Scientist: A proline sits just past the end of an exposed strand in our target, an S24 family peptidase from Vibrio tasmaniensis, and a 66-residue minibinder is modelled against it.

The target is: MHKQYLSMNFFPITVDASITNFESPALDYAESNISIDELLIDDPNSMFFVRVSGDSMQGLRIFESDILVVNRKRLPEHLSIVVANYNGAFVVKRLNRHIPALVSIDYFGRESVVPITEDDTLQIEGVVTSTIRALVPEGFRL

The starting binder is: SALAAVVQYLVQESQEEVARAHPGVELETRAELSEDGRHLRVRVNEARFRFEISDQGDGTFDVRRL

A model of the two together, with the target as the first chain:
């Protein structure tokens, strides 16, 4: 079965969120195409998606029902957003490698800090490289 | 202790905020934790930070900057 890949126009202009000042097209510009898979997916064998539940990461711009793009092979660095198994629970948090700790920050700037001790089991499943958010009321059809 | 790790985290976050605002400036840090462990004051150079710390009892500490 042949699947039709979505090849969409990319217009190399910038829009201003504060006011509309788009110039009428007396301008020449090259039309280009973009595929979301090419934009977001480095290696599909190393990557997976998860849906966000909860609002504890809104201070880091991760919202309920977002789809996270996660890379299993990317090395977690300090301040990486990670999907991890912490003592049997899957979580999305910011990694502090120095303490070490897992951190979340909510919309109001309140933080939850989980210091990682020798008694804890922590497995980092991957580094979050992107988040995808539906802005229409019906959300994603998943 | 887990509380000591949280204090270290908040001190480091305060230092990093000042370092981002004033790159290359030497940092002098002082911190004072209340006797009940629920309030932390951090001073990095002239910047002052205050935090409320709430131990949730499950390894999690909620922190709010005042």
């Amino acid at each position: 079965m042949h699947k039709q890949y979505l090849s969409m126009n990319f217009f190399p202009i910038t829009v201003d969120a504060s006011i509309t000042n788009f110039e009428s097209p007396a301008l020449d510009y090259a039309e280009s195409n973009i595929s979301i898979d090419e934009l977001l997916i480095d290696d599909p064998n190393s990557m997976f998606f998860v849906r966000v539940s909860g609002d504890s990461m809104q201070g880091l711009r991760i919202f309920e029902s977002d789809i996270l793009v996660v890379n299993r092979k990317r090395l977690p660095e300090h301040l990486s957003i990670v999907v991890a198994n912490y003592n049997g629970a899957f979580v999305v948090k910011r990694l502090n490698r120095h303490i070490p700790a897992l951190v979340s920050i909510d919309y109001f700037g309140r933080e939850s800090v989980v210091p990682i001790t020798e008694d804890d089991t922590l497995q980092i499943e991957g580094v979050v490289t992107s988040t995808i958010r539906a802005l229409v009321p019906e959300g994603f059809r998943l | 202790s887990a509380l000591a790790a949280v204090v270290q985290y908040l001190v480091q976050e305060s230092q990093e905020e000042v370092a981002r605002a004033h790159p290359g400036v030497e940092l002098e840090t002082r911190a004072e934790l209340s006797e009940d462990g629920r309030h932390l004051r951090v001073r990095v150079n002239e910047a002052r930070f205050r935090f409320e710390i709430s131990d949730q009892g499950d390894g999690t500490f909620d922190v709010r900057r005042l």

How do they meet?

Colleague: That proline is the target's Pro115. The binder's first helix lies over it and Ile99, while the binder's fourth strand pairs with the target strand around Val113. The structures are predictions, and every verdict on binding is computed from them, not measured.

Scientist: Take the start as the baseline. One variant combines Gln8Phe, Thr60Ser and Val63Ser. The old residues touch the target's Ile99, Val114 and the backbone of Glu111, respectively. What happens?

Colleague: The modelled interaction gets much weaker, with no reliable placement of the binder. Serine favors strands less than valine does, but the blame could lie with any of the swaps.

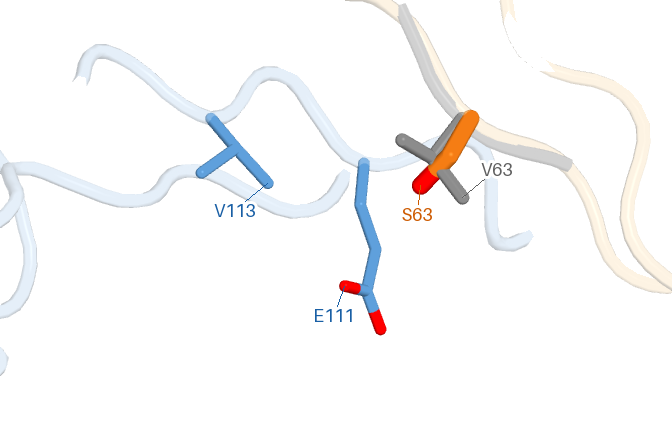
Val63Ser near the target's Glu111 and Val113, with the old side chain gray, the new one orange and target residues blue. In every panel, a dashed line is a polar contact in that particular model; the text goes by what most predictions agree on, which may be fewer bonds.

Scientist: What about Phe61Lys? The phenylalanine rests on the target's Pro115 and hydrogen-bonds to Val113, backbone to backbone.

Colleague: It scores far below the baseline, and no convincing complex emerges. Aromatic rings stack well on proline, and a flexible, charged lysine is probably a poor substitute.

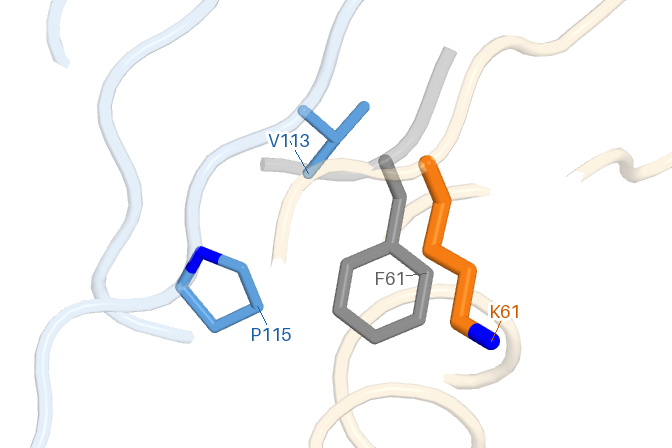
Phe61Lys beside the target's Val113 and Pro115.

Scientist: And Phe61Ile, replacing the same ring on Pro115?

Colleague: That is predicted to be very damaging too, leaving the docking uncertain. Isoleucine is hydrophobic and suits strands, so the ring's flat shape seems to matter.

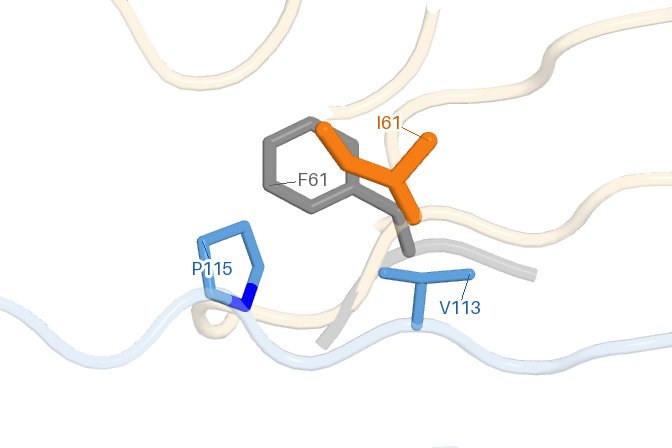
Phe61Ile with the target's Val113 and Pro115.

Scientist: In the helix, Val6 also leans on the target's Pro115. How does Val6Ile fare?

Colleague: It is predicted to bind more weakly. Isoleucine keeps Pro115 and reaches Val113. Elsewhere, the binder's Glu16 gains a hydrogen bond to the target's His78, and its Thr60 and Val63 settle against Ser112 and Glu111. These added contacts don't explain the decline.

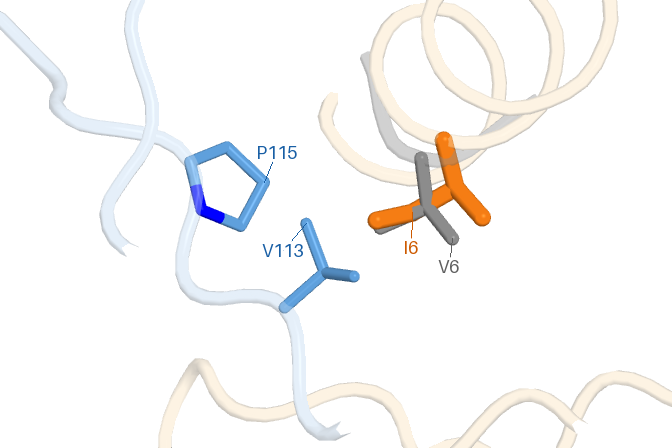
Val6Ile near the target's Val113 and Pro115.

Scientist: Consider Ala5Leu, Phe61Tyr and Arg64Gln together. Ala5 and Phe61 both touch the target's Pro115, while Arg64 only grazes its Arg110.

Colleague: The modelled interaction gets stronger, and this becomes the baseline. Leu5 spans Ile99 and Pro115, Tyr61 preserves the proline contact and backbone bond, and Gln64 still skims Arg110. The binder's Tyr9 loses its hydrogen bond to the target's Arg94. Wider hydrophobic cover or less repulsion near Arg110 could help, but the credit can't be divided.

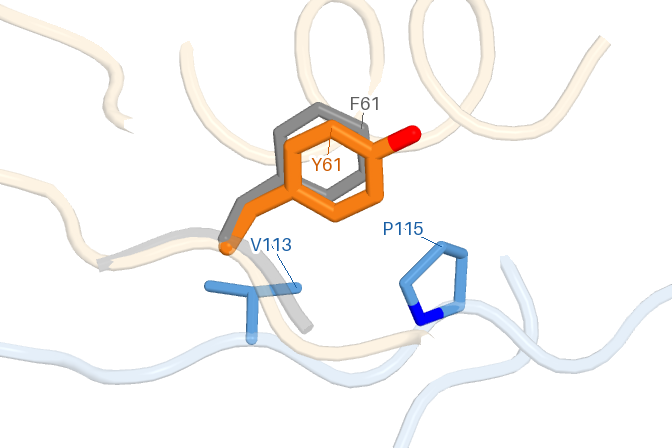
Phe61Tyr against the target's Val113 and Pro115.

Scientist: From there, what do Leu5Phe, Val6Trp and Val63Trp do? Leu5 covers the target's Ile99 and Pro115, Val6 touches Pro115, and Val63 pairs with Glu111.

Colleague: By the model, that variant is far less likely to bind, and it has no dependable position. So many large rings may crowd the interface, though none is individually implicated.

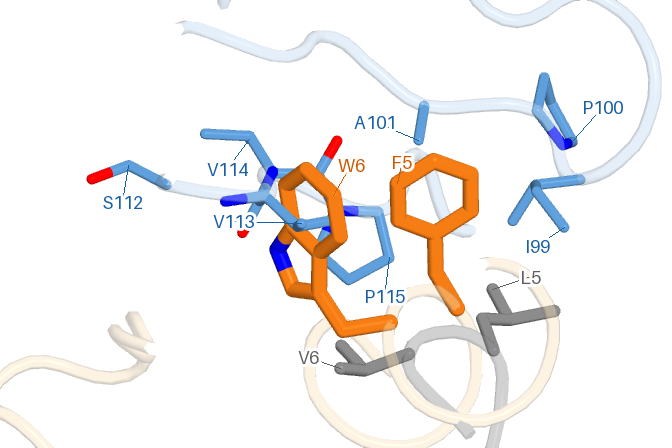
Leu5Phe and Val6Trp, with the variant laid onto the earlier pose near the target's Ile99, Val113 and Pro115.

Scientist: How about Leu5Met alone, where leucine bridges the target's Ile99 and Pro115?

Colleague: It is predicted to bind more tightly, so Met5 joins the baseline. The partners are unchanged. An unbranched, flexible side chain may simply fit between them more comfortably.

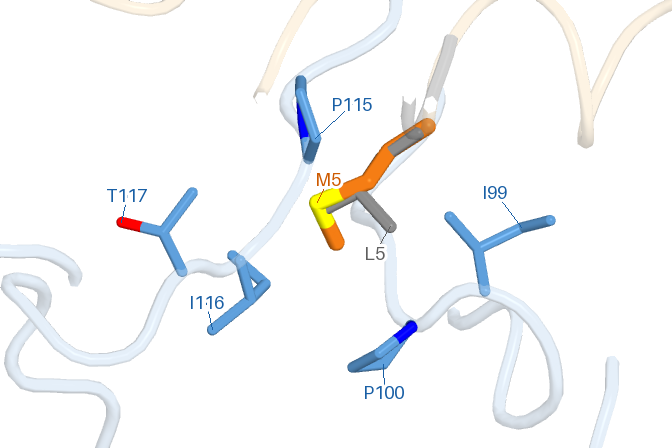
Leu5Met among the target's Ile99, Pro100 and Pro115.

Scientist: Val63 bonds to the target's Glu111 through its backbone. What does Val63Gln do?

Colleague: It scores far below the baseline, without a trustworthy binding arrangement. Glutamine has the same backbone groups, so I infer that valine's branched, nonpolar side chain helps hold the strand ready for pairing.

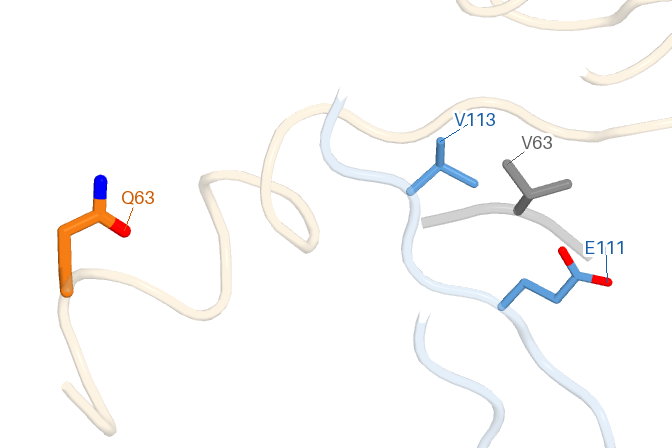
Val63Gln, with the variant laid onto the earlier pose beside the target's Glu111 and Val113.

Scientist: And Val6Ser, at the valine touching the target's Pro115?

Colleague: The model makes binding much less likely and cannot place the binder with confidence. Serine probably offers too little nonpolar surface. Since the larger isoleucine also falls short, this spot seems to select for size as well.

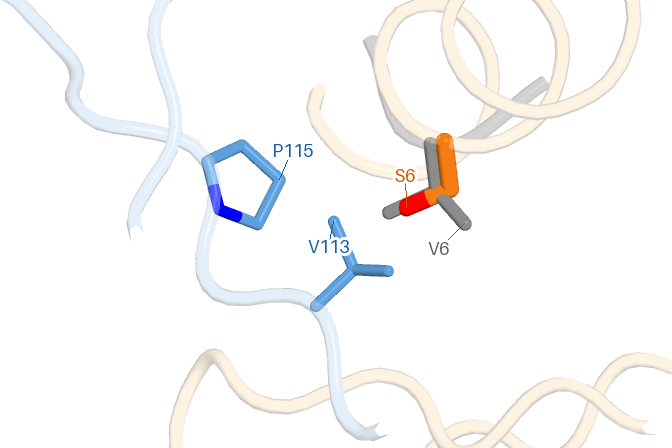
Val6Ser near the target's Val113 and Pro115.

Scientist: Suppose we combine Gln8Tyr, Asp58Glu and Asp62Ser. Gln8 lies on the target's Ile99, Asp58 brushes Tyr86, and Asp62 hydrogen-bonds to Ser112.

Colleague: The combination is predicted to be very damaging. Tyr8 and Glu58 retain the old partners, but Ser62 loses the Ser112 bond and only grazes Arg110 and Glu111. That loss is a plausible cause, though it isn't isolated.

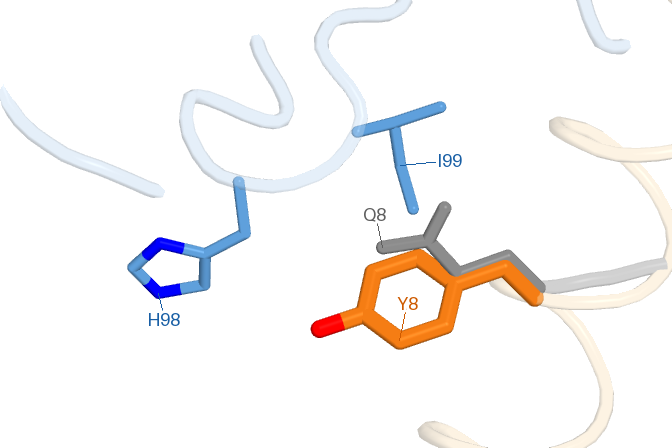
Gln8Tyr beside the target's His98 and Ile99.

Scientist: What of Met5Ala, Tyr9Phe and Gln64Arg? Met5 covers the target's Ile99 and Pro115, and Gln64 skims Arg110. Tyr9 nestles among Ile99, Val103, Glu111 and Val113, with a hydrogen bond to Glu111.

Colleague: This scores below the baseline, and the binder docks differently. Phe9 meets the target's Phe49, Ile67, Ile132, Phe140 and Leu142, while Ala5 touches Val69 and Arg64 touches Leu135. Losing the tyrosine hydroxyl and the methionine's reach may together loosen the original site.

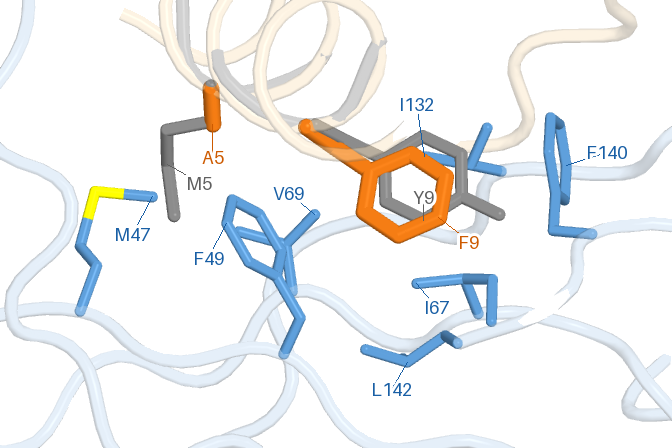
Tyr9Phe and Met5Ala, with the old binder laid onto the new pose near the target's Phe49, Ile67, Val69 and Ile132.

Scientist: Thr60 sits in a binder loop against the target's Val114. How does Thr60Gln do?

Colleague: The modelled interaction gets much weaker. The binder shifts, leaving Gln60 in marginal contact with the target's Arg61 and Thr131. The binder's Asp62 loses its Ser112 bond, and relief of a like-charge approach between its Glu13 and the target's Glu111 doesn't compensate. Compact threonine may help seat the start of the strand.

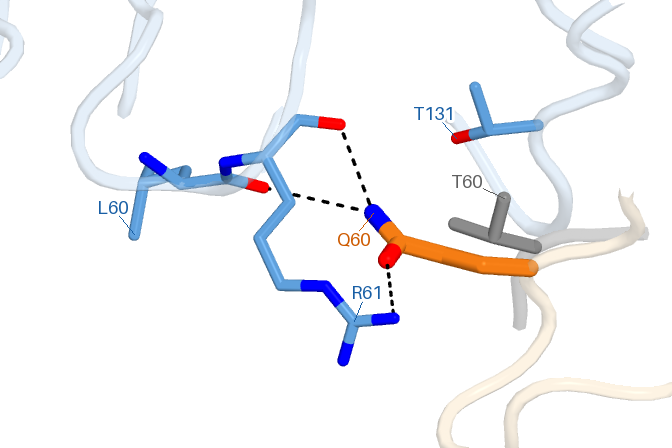
Thr60Gln, with the old binder laid onto the new pose near the target's Leu60, Arg61 and Thr131.

Scientist: What about Tyr9Trp, where tyrosine bonds to the target's Glu111 and contacts Ile99, Val103 and Val113?

Colleague: It is predicted to bind far more weakly, and its placement becomes unreliable. The larger indole probably fits poorly and cannot put a hydrogen-bond donor where the hydroxyl sits.

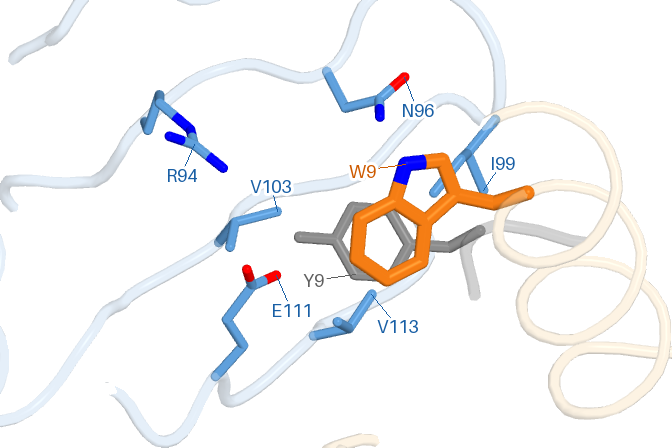
Tyr9Trp among the target's Arg94, Ile99, Val103, Glu111 and Val113.

Scientist: Take Val6Ile, Tyr61Thr and Gln64Glu. Val6 and Tyr61 share the target's Pro115, Tyr61 also pairs with Val113, and Gln64 is at the fringe of Arg110.

Colleague: That variant scores far below the baseline and adopts another pose. Ile6 lands on the target's Phe49, Val69 and Ile132, while Thr61 and Glu64 hold no lasting contact. This fits a need for the ring at binder position 61, although the other swaps may contribute.

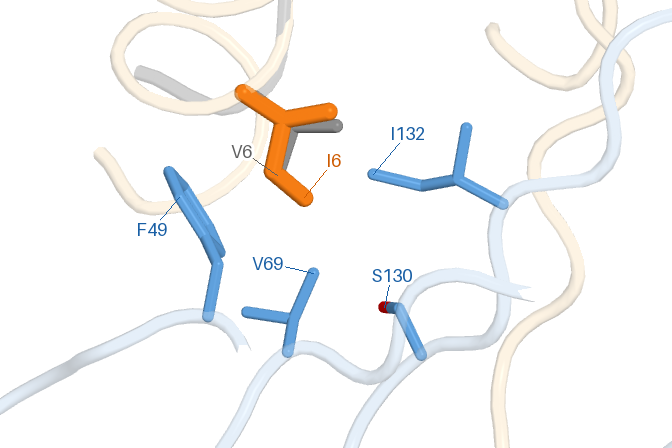
Val6Ile, with the old binder laid onto the new pose near the target's Phe49, Val69 and Ile132.

Scientist: And Gln8Arg, at the glutamine lying on the target's Ile99?

Colleague: Binding is much less likely, by the model. The binder relocates, putting Arg8 against the target's Met8, Phe10, Leu40 and Phe49. A longer, charged side chain may sit badly beside Ile99, but the contacts don't establish why the binder moves.

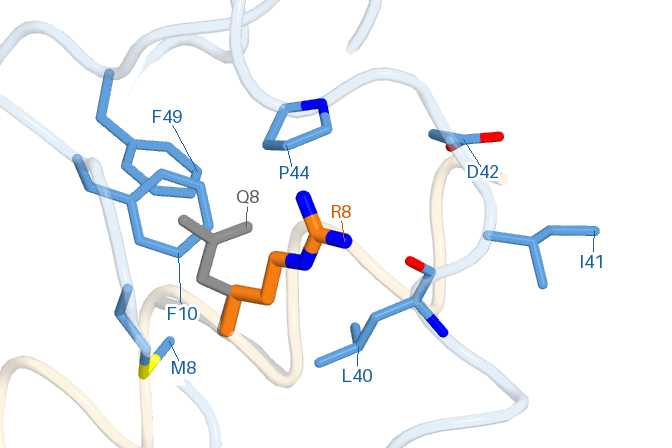
Gln8Arg, with the old binder laid onto the new pose near the target's Met8, Phe10, Leu40 and Phe49.

Scientist: Ala2 only just reaches the target's Pro115 and Thr117. What comes of Ala2Val?

Colleague: It is predicted to bind more weakly, even though valine makes fuller contact with Pro115. Valine favors helices less than alanine does, which may outweigh the extra packing.

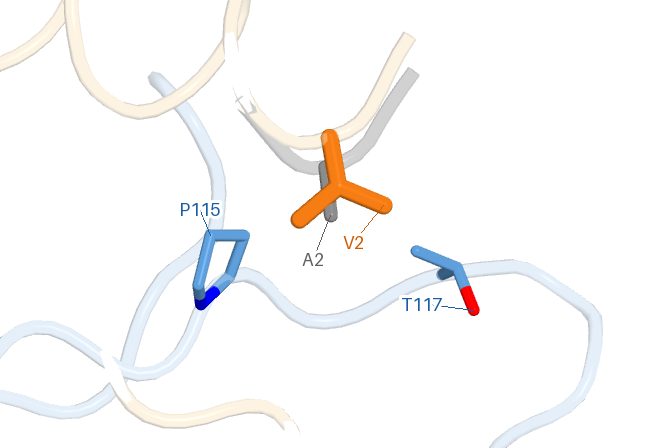
Ala2Val near the target's Pro115 and Thr117.

Scientist: How does Val63Asp fare, at the backbone pairing with the target's Glu111?

Colleague: The swap is predicted to be very damaging. The binder docks another way, with no persistent contact from Asp63. Like glutamine, aspartate gives up valine's nonpolar, strand-favoring character, and it may also repel Glu111.

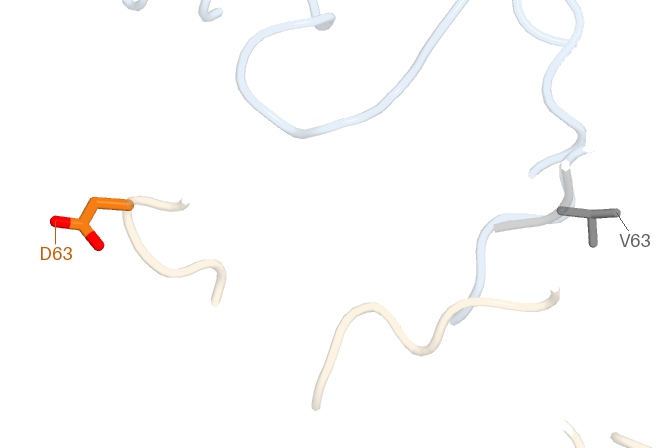
Val63Asp, with the old binder laid onto the new pose and no target residue close enough to draw.

Scientist: What about Met5Lys, Val6Tyr and Tyr9Asp? The old side chains together cover the target's Ile99, Val103, Val113 and Pro115, and Tyr9 bonds to Glu111.

Colleague: The modelled interaction gets much weaker, and no credible pose remains. Charges on a hydrophobic patch, an acid near Glu111 and extra bulk at binder position 6 could each contribute.

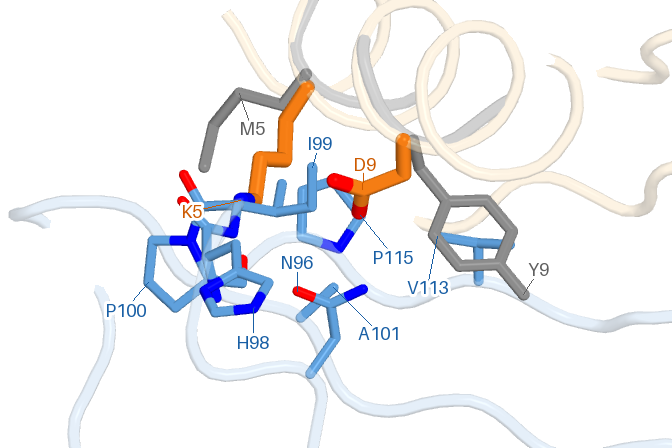
Tyr9Asp and Met5Lys, with the variant laid onto the earlier pose near the target's Ile99, Val113 and Pro115.

Scientist: Which design comes out best overall?

Colleague: The one carrying Ala5Met, Phe61Tyr and Arg64Gln. It scores far above the start, with a confidently predicted interface.

Its sequence is: SALAMVVQYLVQESQEEVARAHPGVELETRAELSEDGRHLRVRVNEARFRFEISDQGDGTYDVQRL

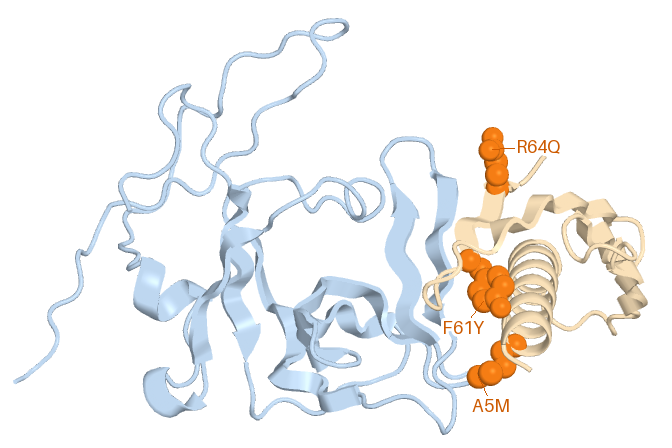
The final complex, with the target pale blue, the binder pale orange and the side chains that differ from the start as orange spheres.

Scientist: So what does this target want from a binder?

Colleague: The predictions favor a helix covering the target's Ile99 and Pro115, next to a strand paired with its Glu111 and Val113. On the binder's helix, that means flexible, hydrophobic Met5, compact Val6, neutral Gln8 and Tyr9 with its hydroxyl reaching Glu111, while Ala2 stays small. Along the binder's loop and strand, they favor Thr60 against Val114, an aromatic ring at 61 against Pro115, and strand-forming Val63. Asp62 bonding to Ser112 looks useful, though it is never changed alone.

They disfavor removing that ring, putting polar residues at binder positions 6 or 63, and enlarging positions 2, 6, 9 or 60. Arginine at 8 is also one to avoid. In these models, extra contacts do not guarantee a better fit.